Q: A tryptophan on a helix of superoxide dismutase sits at the heart of this site. How does the starting nanobody meet it?

Target: MTGANADLEKLEKARQEGTEVDMKALLKELSFNVGGQVLHTLFWPNMAPAGSGGGGKPGGALADRIDREWGSFDRFKAEFTKAAASTEGSGWAALSHCSLTDRLMIMQIEKHNNNVYPMFGILMVLDVWEHAYYVDYKNNRGQFIDAFWNVVNWDTVNKRLENL

Nanobody: QVQLVESGGGLVQPGGSLRLSCAASGFTFSDYPMTWVRQAPGKGPEWIAVIDSDGYTYRTDSTKGRFTISRDNAKNTLYLQMTSLKPEDTALYYCAKFSFPKLAFEYRGPGTQVTVSS

This is the structural model for those sequences.
Amino acid sequence: MTGANADLEKLEKARQEGTEVDMKALLKELSFNVGGQVLHTLFWPNMAPAGSGGGGKPGGALADRIDREWGSFDRFKAEFTKAAASTEGSGWAALSHCSLTDRLMIMQIEKHNNNVYPMFGILMVLDVWEHAYYVDYKNNRGQFIDAFWNVVNWDTVNKRLENL
Amino acid sequence: QVQLVESGGGLVQPGGSLRLSCAASGFTFSDYPMTWVRQAPGKGPEWIAVIDSDGYTYRTDSTKGRFTISRDNAKNTLYLQMTSLKPEDTALYYCAKFSFPKLAFEYRGPGTQVTVSS
């Protein structure tokens, strides 16, 4: 059972029974657990093994949008890498799309739910929680991020853009 | 020395159920994301579901919610509960351990054959 479902069940039970809950604490917990579920659901499909579709550069509409926003893929990659590397504590780096301005933007998410832009579609995420890399990389977050670029599933990321 | 041994496959009629198991050894099982992958004849490998070390799960739309991944960290075992099986689910099923250095899932076992046929 996910923590988000447990939080929702607590809210439902309190509603049905008319009992008091610490609403502030419960909604903070729900926000964290929903964020964790959504970000992990996005993370696994936006990776593929190197040599089996992972890595390289984006093509098509995604490449055009990245060029428009950052001037080049290499510039985007550098900024995304800096966002991932500079995430304070545990969090995520994300490529996202603003439906209001039709622009791509990088989102630096702390934990699962801080610094999230409202209404933005998330196209690609990189998990930089310490336990995502600590087991094998110890404190070398940079090597972990460098490895990510060899496994990005650009087809998935482009499909997410196309489905907006 | 990572070892993964899949079991629980077999011949089953359409609509049936199977529970696959993957016995893991040679690493600290609870620290790693795990996945089930299937390979049908003449097709490439297809991810079915992922479960991470924190218990978050992902599953592909292709199984339409009929398959559930779970883990028992005390027994170092990964499971795939399969229900409402269809002939298109016929495949060799592998479990795989996530490699953080490669950011990829690696299979080590022989897989377990699932055959759905009337």

A: Every structure and change in binding described here is predicted, not measured. Numbering is sequential along each chain. The target's Trp44 is surrounded by binder Pro33, Trp47, Val50, Phe98 and Phe105. Among the binding loops, CDR2 lies along target Gly36 to Pro45, while CDR1 and CDR3 reach target Val135 and Asp136.

Q: With that as the parent sequence, what do V50I and D52I do?

A: The pair is computed to be unfavorable. Binder Val50 rests on target Trp44, and Asp52 hydrogen-bonds to target His40. The variant has no reliable pose, but isoleucine cannot make that bond, which may contribute.

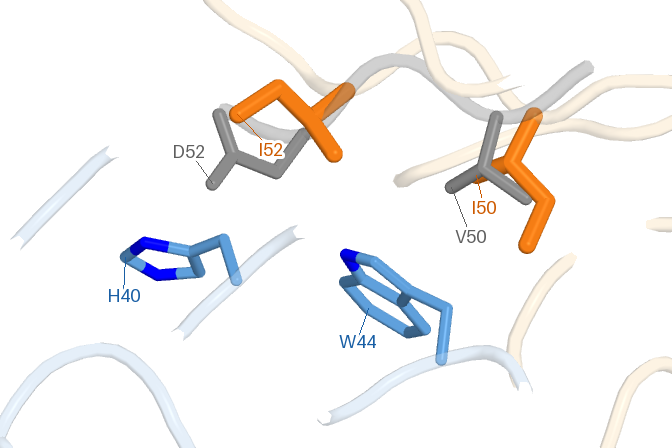
V50I and D52I, with old side chains gray, new ones orange, and target His40 and Trp44 blue. Here and below, any dashes link polar atoms that lie close in one sampled model; some don't hold up in repeat predictions, and the text doesn't count them.

Q: What about Y56T with Y58R?

A: These are computed to be strongly unfavorable. Binder Tyr56 covers target Gly36, Gln37 and His40, and Tyr58 covers target Thr41 and Pro45. The new contacts are uncertain, though broad rings plausibly suit this helical surface better.

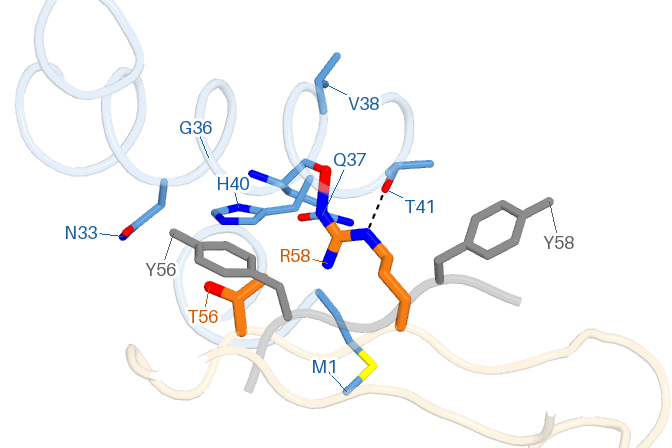
Y56T and Y58R beside target Gly36, Gln37, His40 and Thr41.

Q: And D52K with Y58L?

A: That variant is also computed to be strongly unfavorable, and cannot be placed with confidence. Reversing the charge beside target His40 could be costly, as could losing the ring against target Pro45.

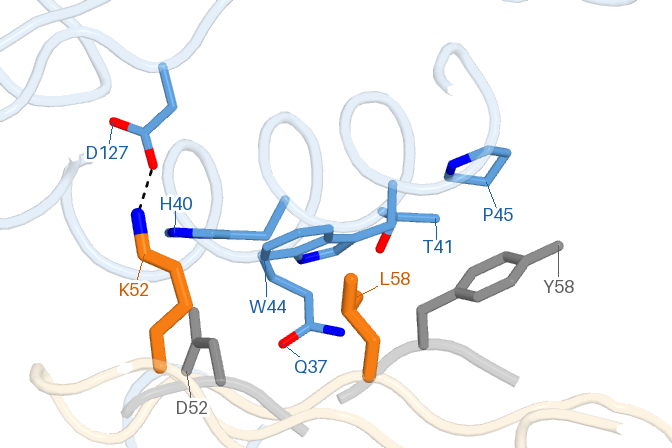
D52K and Y58L near target His40, Thr41, Trp44 and Pro45.

Q: How do P101R and A104R fare?

A: They are computed to be strongly favorable, and both enter the parent sequence. Binder Ala104 has no steady contact, whereas Arg104 hydrogen-bonds to the backbone of target Ser52, Gly53 and Asn150 and leans on Val151. Arginine's reach and hydrogen-bond donors probably suit exposed carbonyls. Binder Arg101 keeps proline's backbone bond to target Tyr137 and adds one to Asp136. Elsewhere, binder Trp47 gains target Pro49, and binder Asp31 loosens from target Val135. Neither substitution can take sole credit.

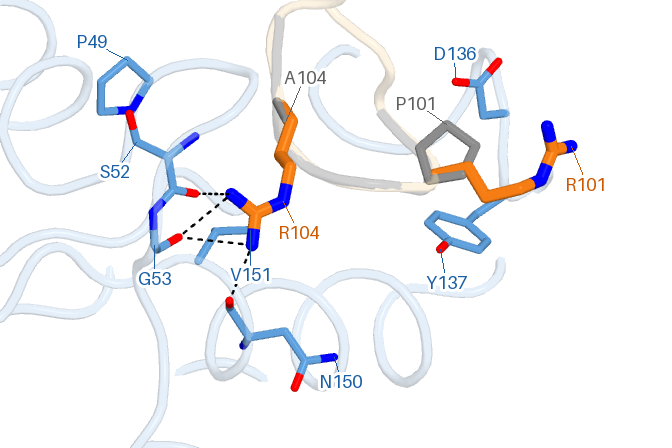
P101R and A104R with target Ser52, Gly53, Asp136, Tyr137 and Asn150.

Q: What happens with V50F and K102L?

A: The effect is computed to be strongly unfavorable. Binder Val50 sits against target Trp44, while Lys102 only grazes target Val151. Phenylalanine may crowd the tryptophan, but there is no dependable pose to show it.

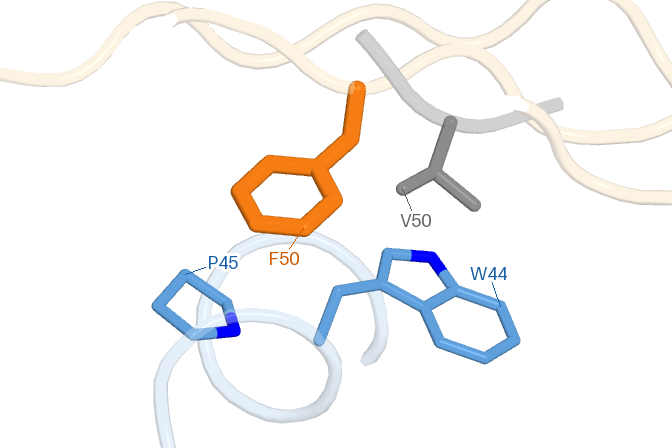
V50F beside target Trp44 and Pro45.

Q: And V50M with F98M?

A: Two methionines are computed to be highly unfavorable, leaving the binding geometry unclear. Both original residues touch target Trp44, and binder Phe98 also meets target Met47. Flexible chains may enclose the tryptophan less snugly.

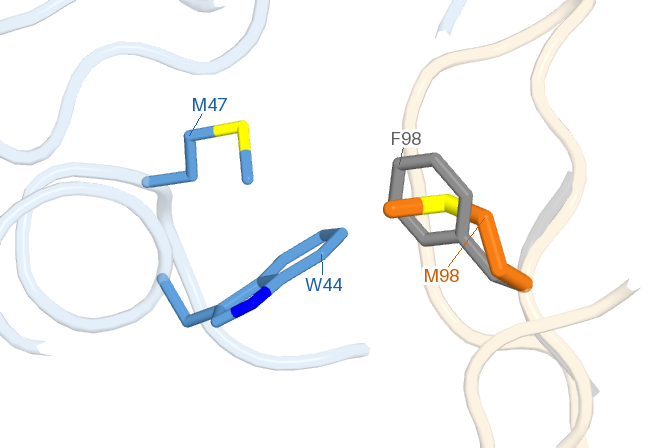
F98M beside target Trp44 and Met47.

Q: What comes of Y56R and Y58H?

A: Together they are computed to be strongly unfavorable. They replace the tyrosines lying along target Gly36 to Pro45, and no trustworthy arrangement emerges. These more polar residues perhaps cover that stretch poorly.

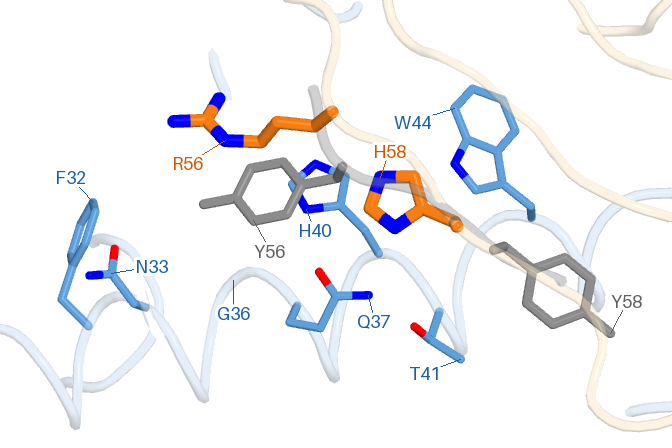
Y56R and Y58H near target Gly36, Gln37, His40 and Thr41.

Q: How about D31Y with R104M?

A: This pairing is computed to be strongly unfavorable. Binder Tyr31 settles against target Val135, which aspartate only brushes, but Met104 loses arginine's hydrogen bonds and scarcely reaches target Pro49. Binder Trp47 and Phe98 also lose target Pro49 and Met47, respectively. The losses seem to outweigh the added packing.

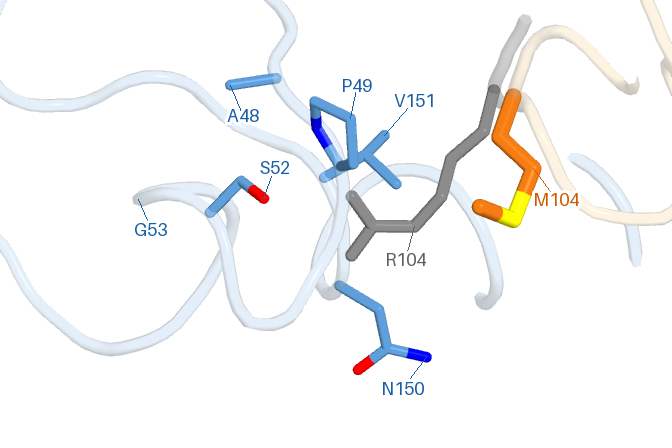
R104M among target Pro49, Ser52, Gly53, Asn150 and Val151.

Q: What do D52N and R101H give?

A: The variant is computed to be unfavorable. Binder His101 preserves the contacts with target Asp136 and Tyr137. Binder Asp52, only lightly touching target His40 and Trp44 in this parent sequence, becomes an asparagine resting on Trp44. Nearby, binder Asp54 loses its hydrogen bond to target His131, a possible cause.

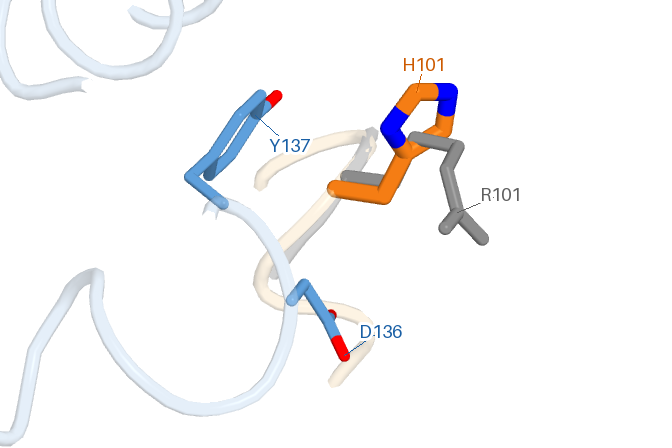
R101H beside target Asp136 and Tyr137.

Q: And Y32R with S99T?

A: Those substitutions are computed to be highly unfavorable, with no convincing placement of the nanobody. Binder Tyr32 lies against target Val135 and hydrogen-bonds to Asp136, which binder Ser99 hardly touches. The tyrosine has more to lose, but the effects cannot be separated.

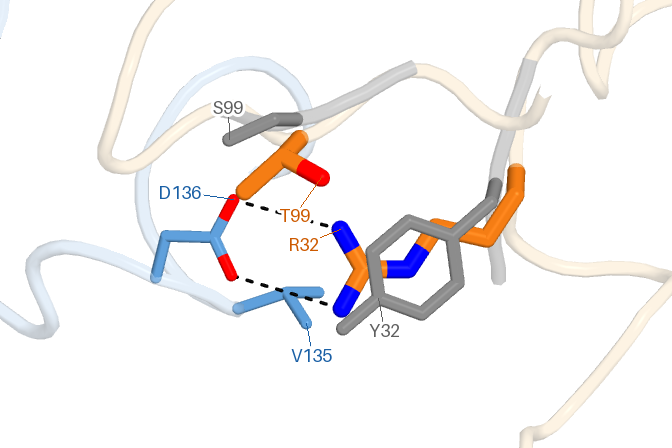
Y32R and S99T beside target Val135 and Asp136.

Q: What about R101E with L103F?

A: The combination is computed to be unfavorable. Binder Leu103 occupies a hydrophobic pocket formed by target Phe144, Ala147, Phe148 and Val151, and phenylalanine additionally reaches Phe43, Met47 and Leu126. However, binder Glu101 loses the backbone bonds to target Asp136 and Tyr137, and Arg104 loses those to target Gly53 and Asn150. Extra packing apparently fails to compensate.

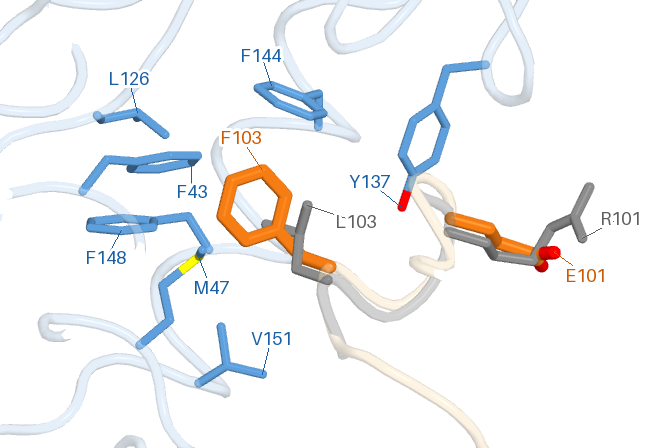
R101E and L103F with target Phe43, Tyr137, Phe144 and Phe148.

Q: How does F98Y with R101W turn out?

A: It is computed to be strongly unfavorable. Binder Phe98 adjoins target Trp44 and Met47, and Arg101 lies along target Asp136 and Tyr137. A buried hydroxyl or bulky indole might fit badly, though without a reliable pose this is conjecture.

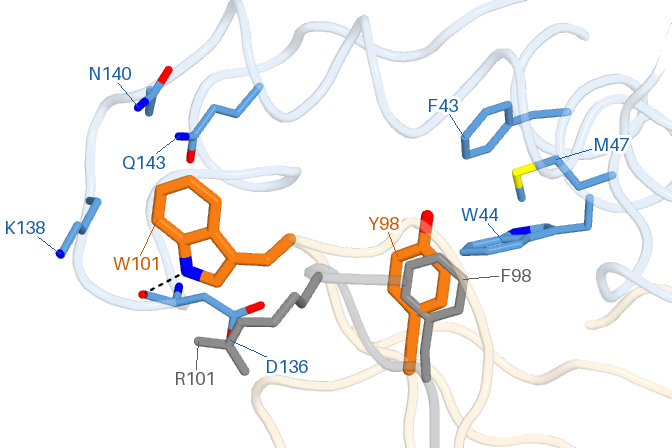
F98Y and R101W near target Trp44, Met47 and Asp136.

Q: And S99D with F100K?

A: This pair is computed to be favorable and joins the parent sequence. Binder Phe100 covers target Ala132, Val135 and Asp136, with a backbone bond to Asp136. Lys100 instead hydrogen-bonds to the backbone of target His131 and makes a backbone bond to Tyr137. Binder Asp99 gives up serine's faint contact, Tyr32 loses target Val135, and Arg101 loses its bond to target Asp136. A positive charge may suit the vicinity of that aspartate, but neither substitution is tested alone.

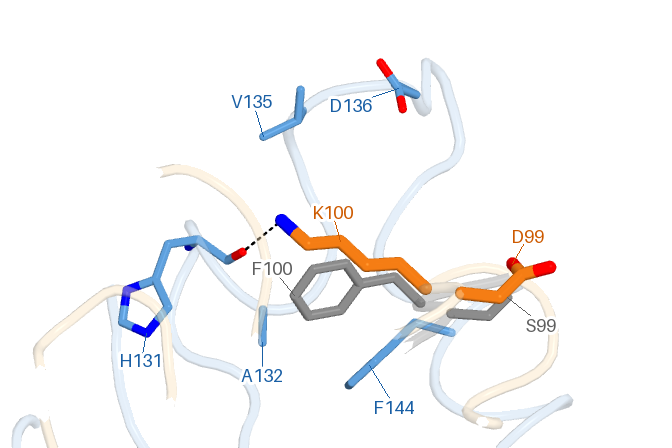
S99D and F100K near target His131, Ala132, Val135 and Asp136.

Q: What follows from D54F and R104A?

A: They are computed to be strongly unfavorable. Binder Asp54 hydrogen-bonds to target His131, and Arg104 now bonds to the backbone of target Ala48, Gly51, Gly53 and Asn150. Neither replacement holds a steady contact, so either loss could matter.

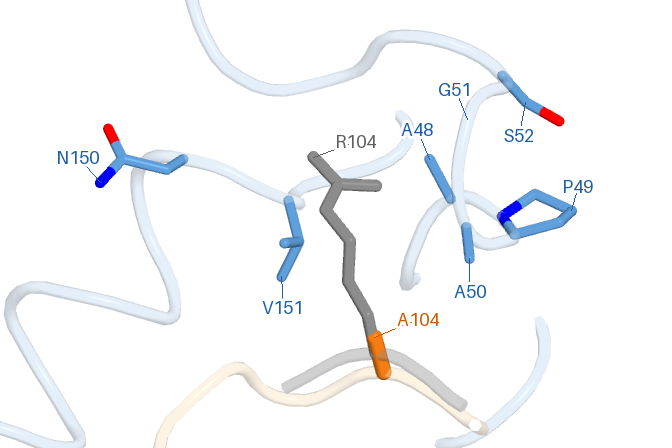
R104A among target Ala48, Pro49, Gly51 and Asn150.

Q: And G55R with R104L?

A: Here the change is computed to be unfavorable. Binder position 55 has no steady contact before or after. Leu104 rests on target Pro49 and Gly51 but cannot supply arginine's hydrogen bonds, the likely cost. Binder Tyr56 also loses a bond to target His112.

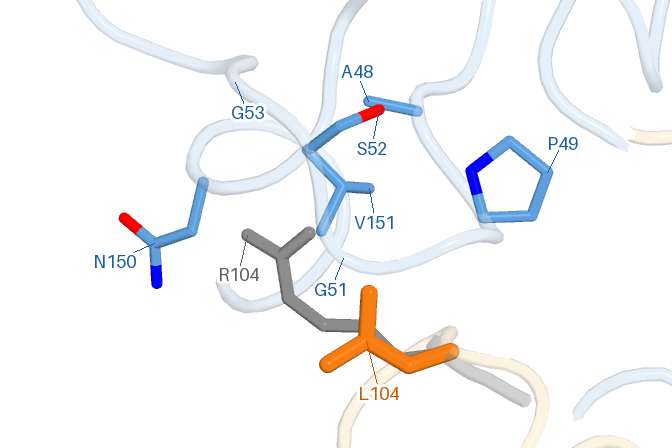
R104L among target Pro49, Gly51, Gly53 and Asn150.

Q: What about D52L with R104S?

A: That variant is computed to be highly unfavorable, and its pose is uncertain. Leucine cannot keep binder Asp52's bond to target His40, and serine is probably too short to bridge the target backbone as Arg104 does.

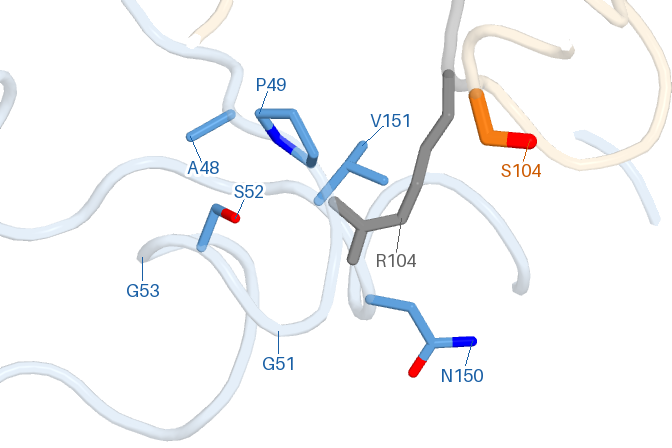
R104S among target Ala48, Gly51, Gly53 and Asn150.

Q: Which design comes out best overall?

A: The one carrying S99D, F100K, P101R and A104R. It is computed to be far more favorable than the start, with moderate confidence in its predicted interface.

Its sequence: QVQLVESGGGLVQPGGSLRLSCAASGFTFSDYPMTWVRQAPGKGPEWIAVIDSDGYTYRTDSTKGRFTISRDNAKNTLYLQMTSLKPEDTALYYCAKFDKRKLRFEYRGPGTQVTVSS

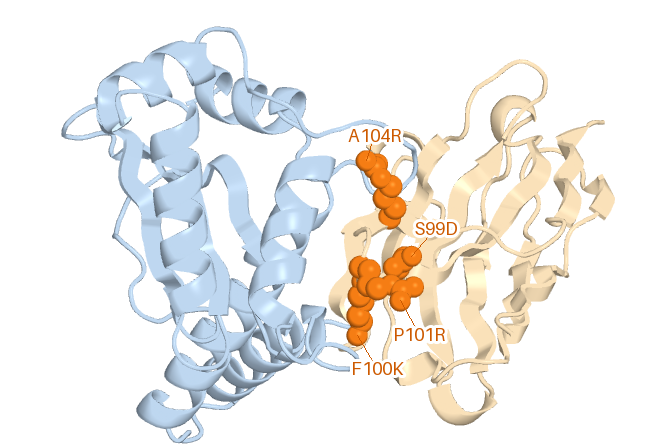
The final complex, with the target pale blue, the binder pale orange, and the S99D, F100K, P101R and A104R side chains as orange spheres.

Q: So what does this target want from a binder?

A: The predictions favor a close hydrophobic enclosure of target Trp44 by binder Pro33, Trp47, Val50, Phe98 and Phe105, with Tyr56 and Tyr58 along the helix and Leu103 in the pocket beside target Phe148. Around that core they favor polar anchors: binder Asp52, Asp54 and Tyr32 bonding to target His40, His131 and Asp136, respectively. In CDR3 they favor long, basic side chains, with Arg104 reaching the backbone of the target's glycine-rich loop and Asn150, and Lys100 and Arg101 beside target Tyr137.

Because the substitutions come in pairs, each preference is an inference. With that caution, the predictions argue against enlarging the residues around target Trp44, replacing the binder's interface tyrosines, or trading hydrogen-bonding anchors for hydrophobic bulk.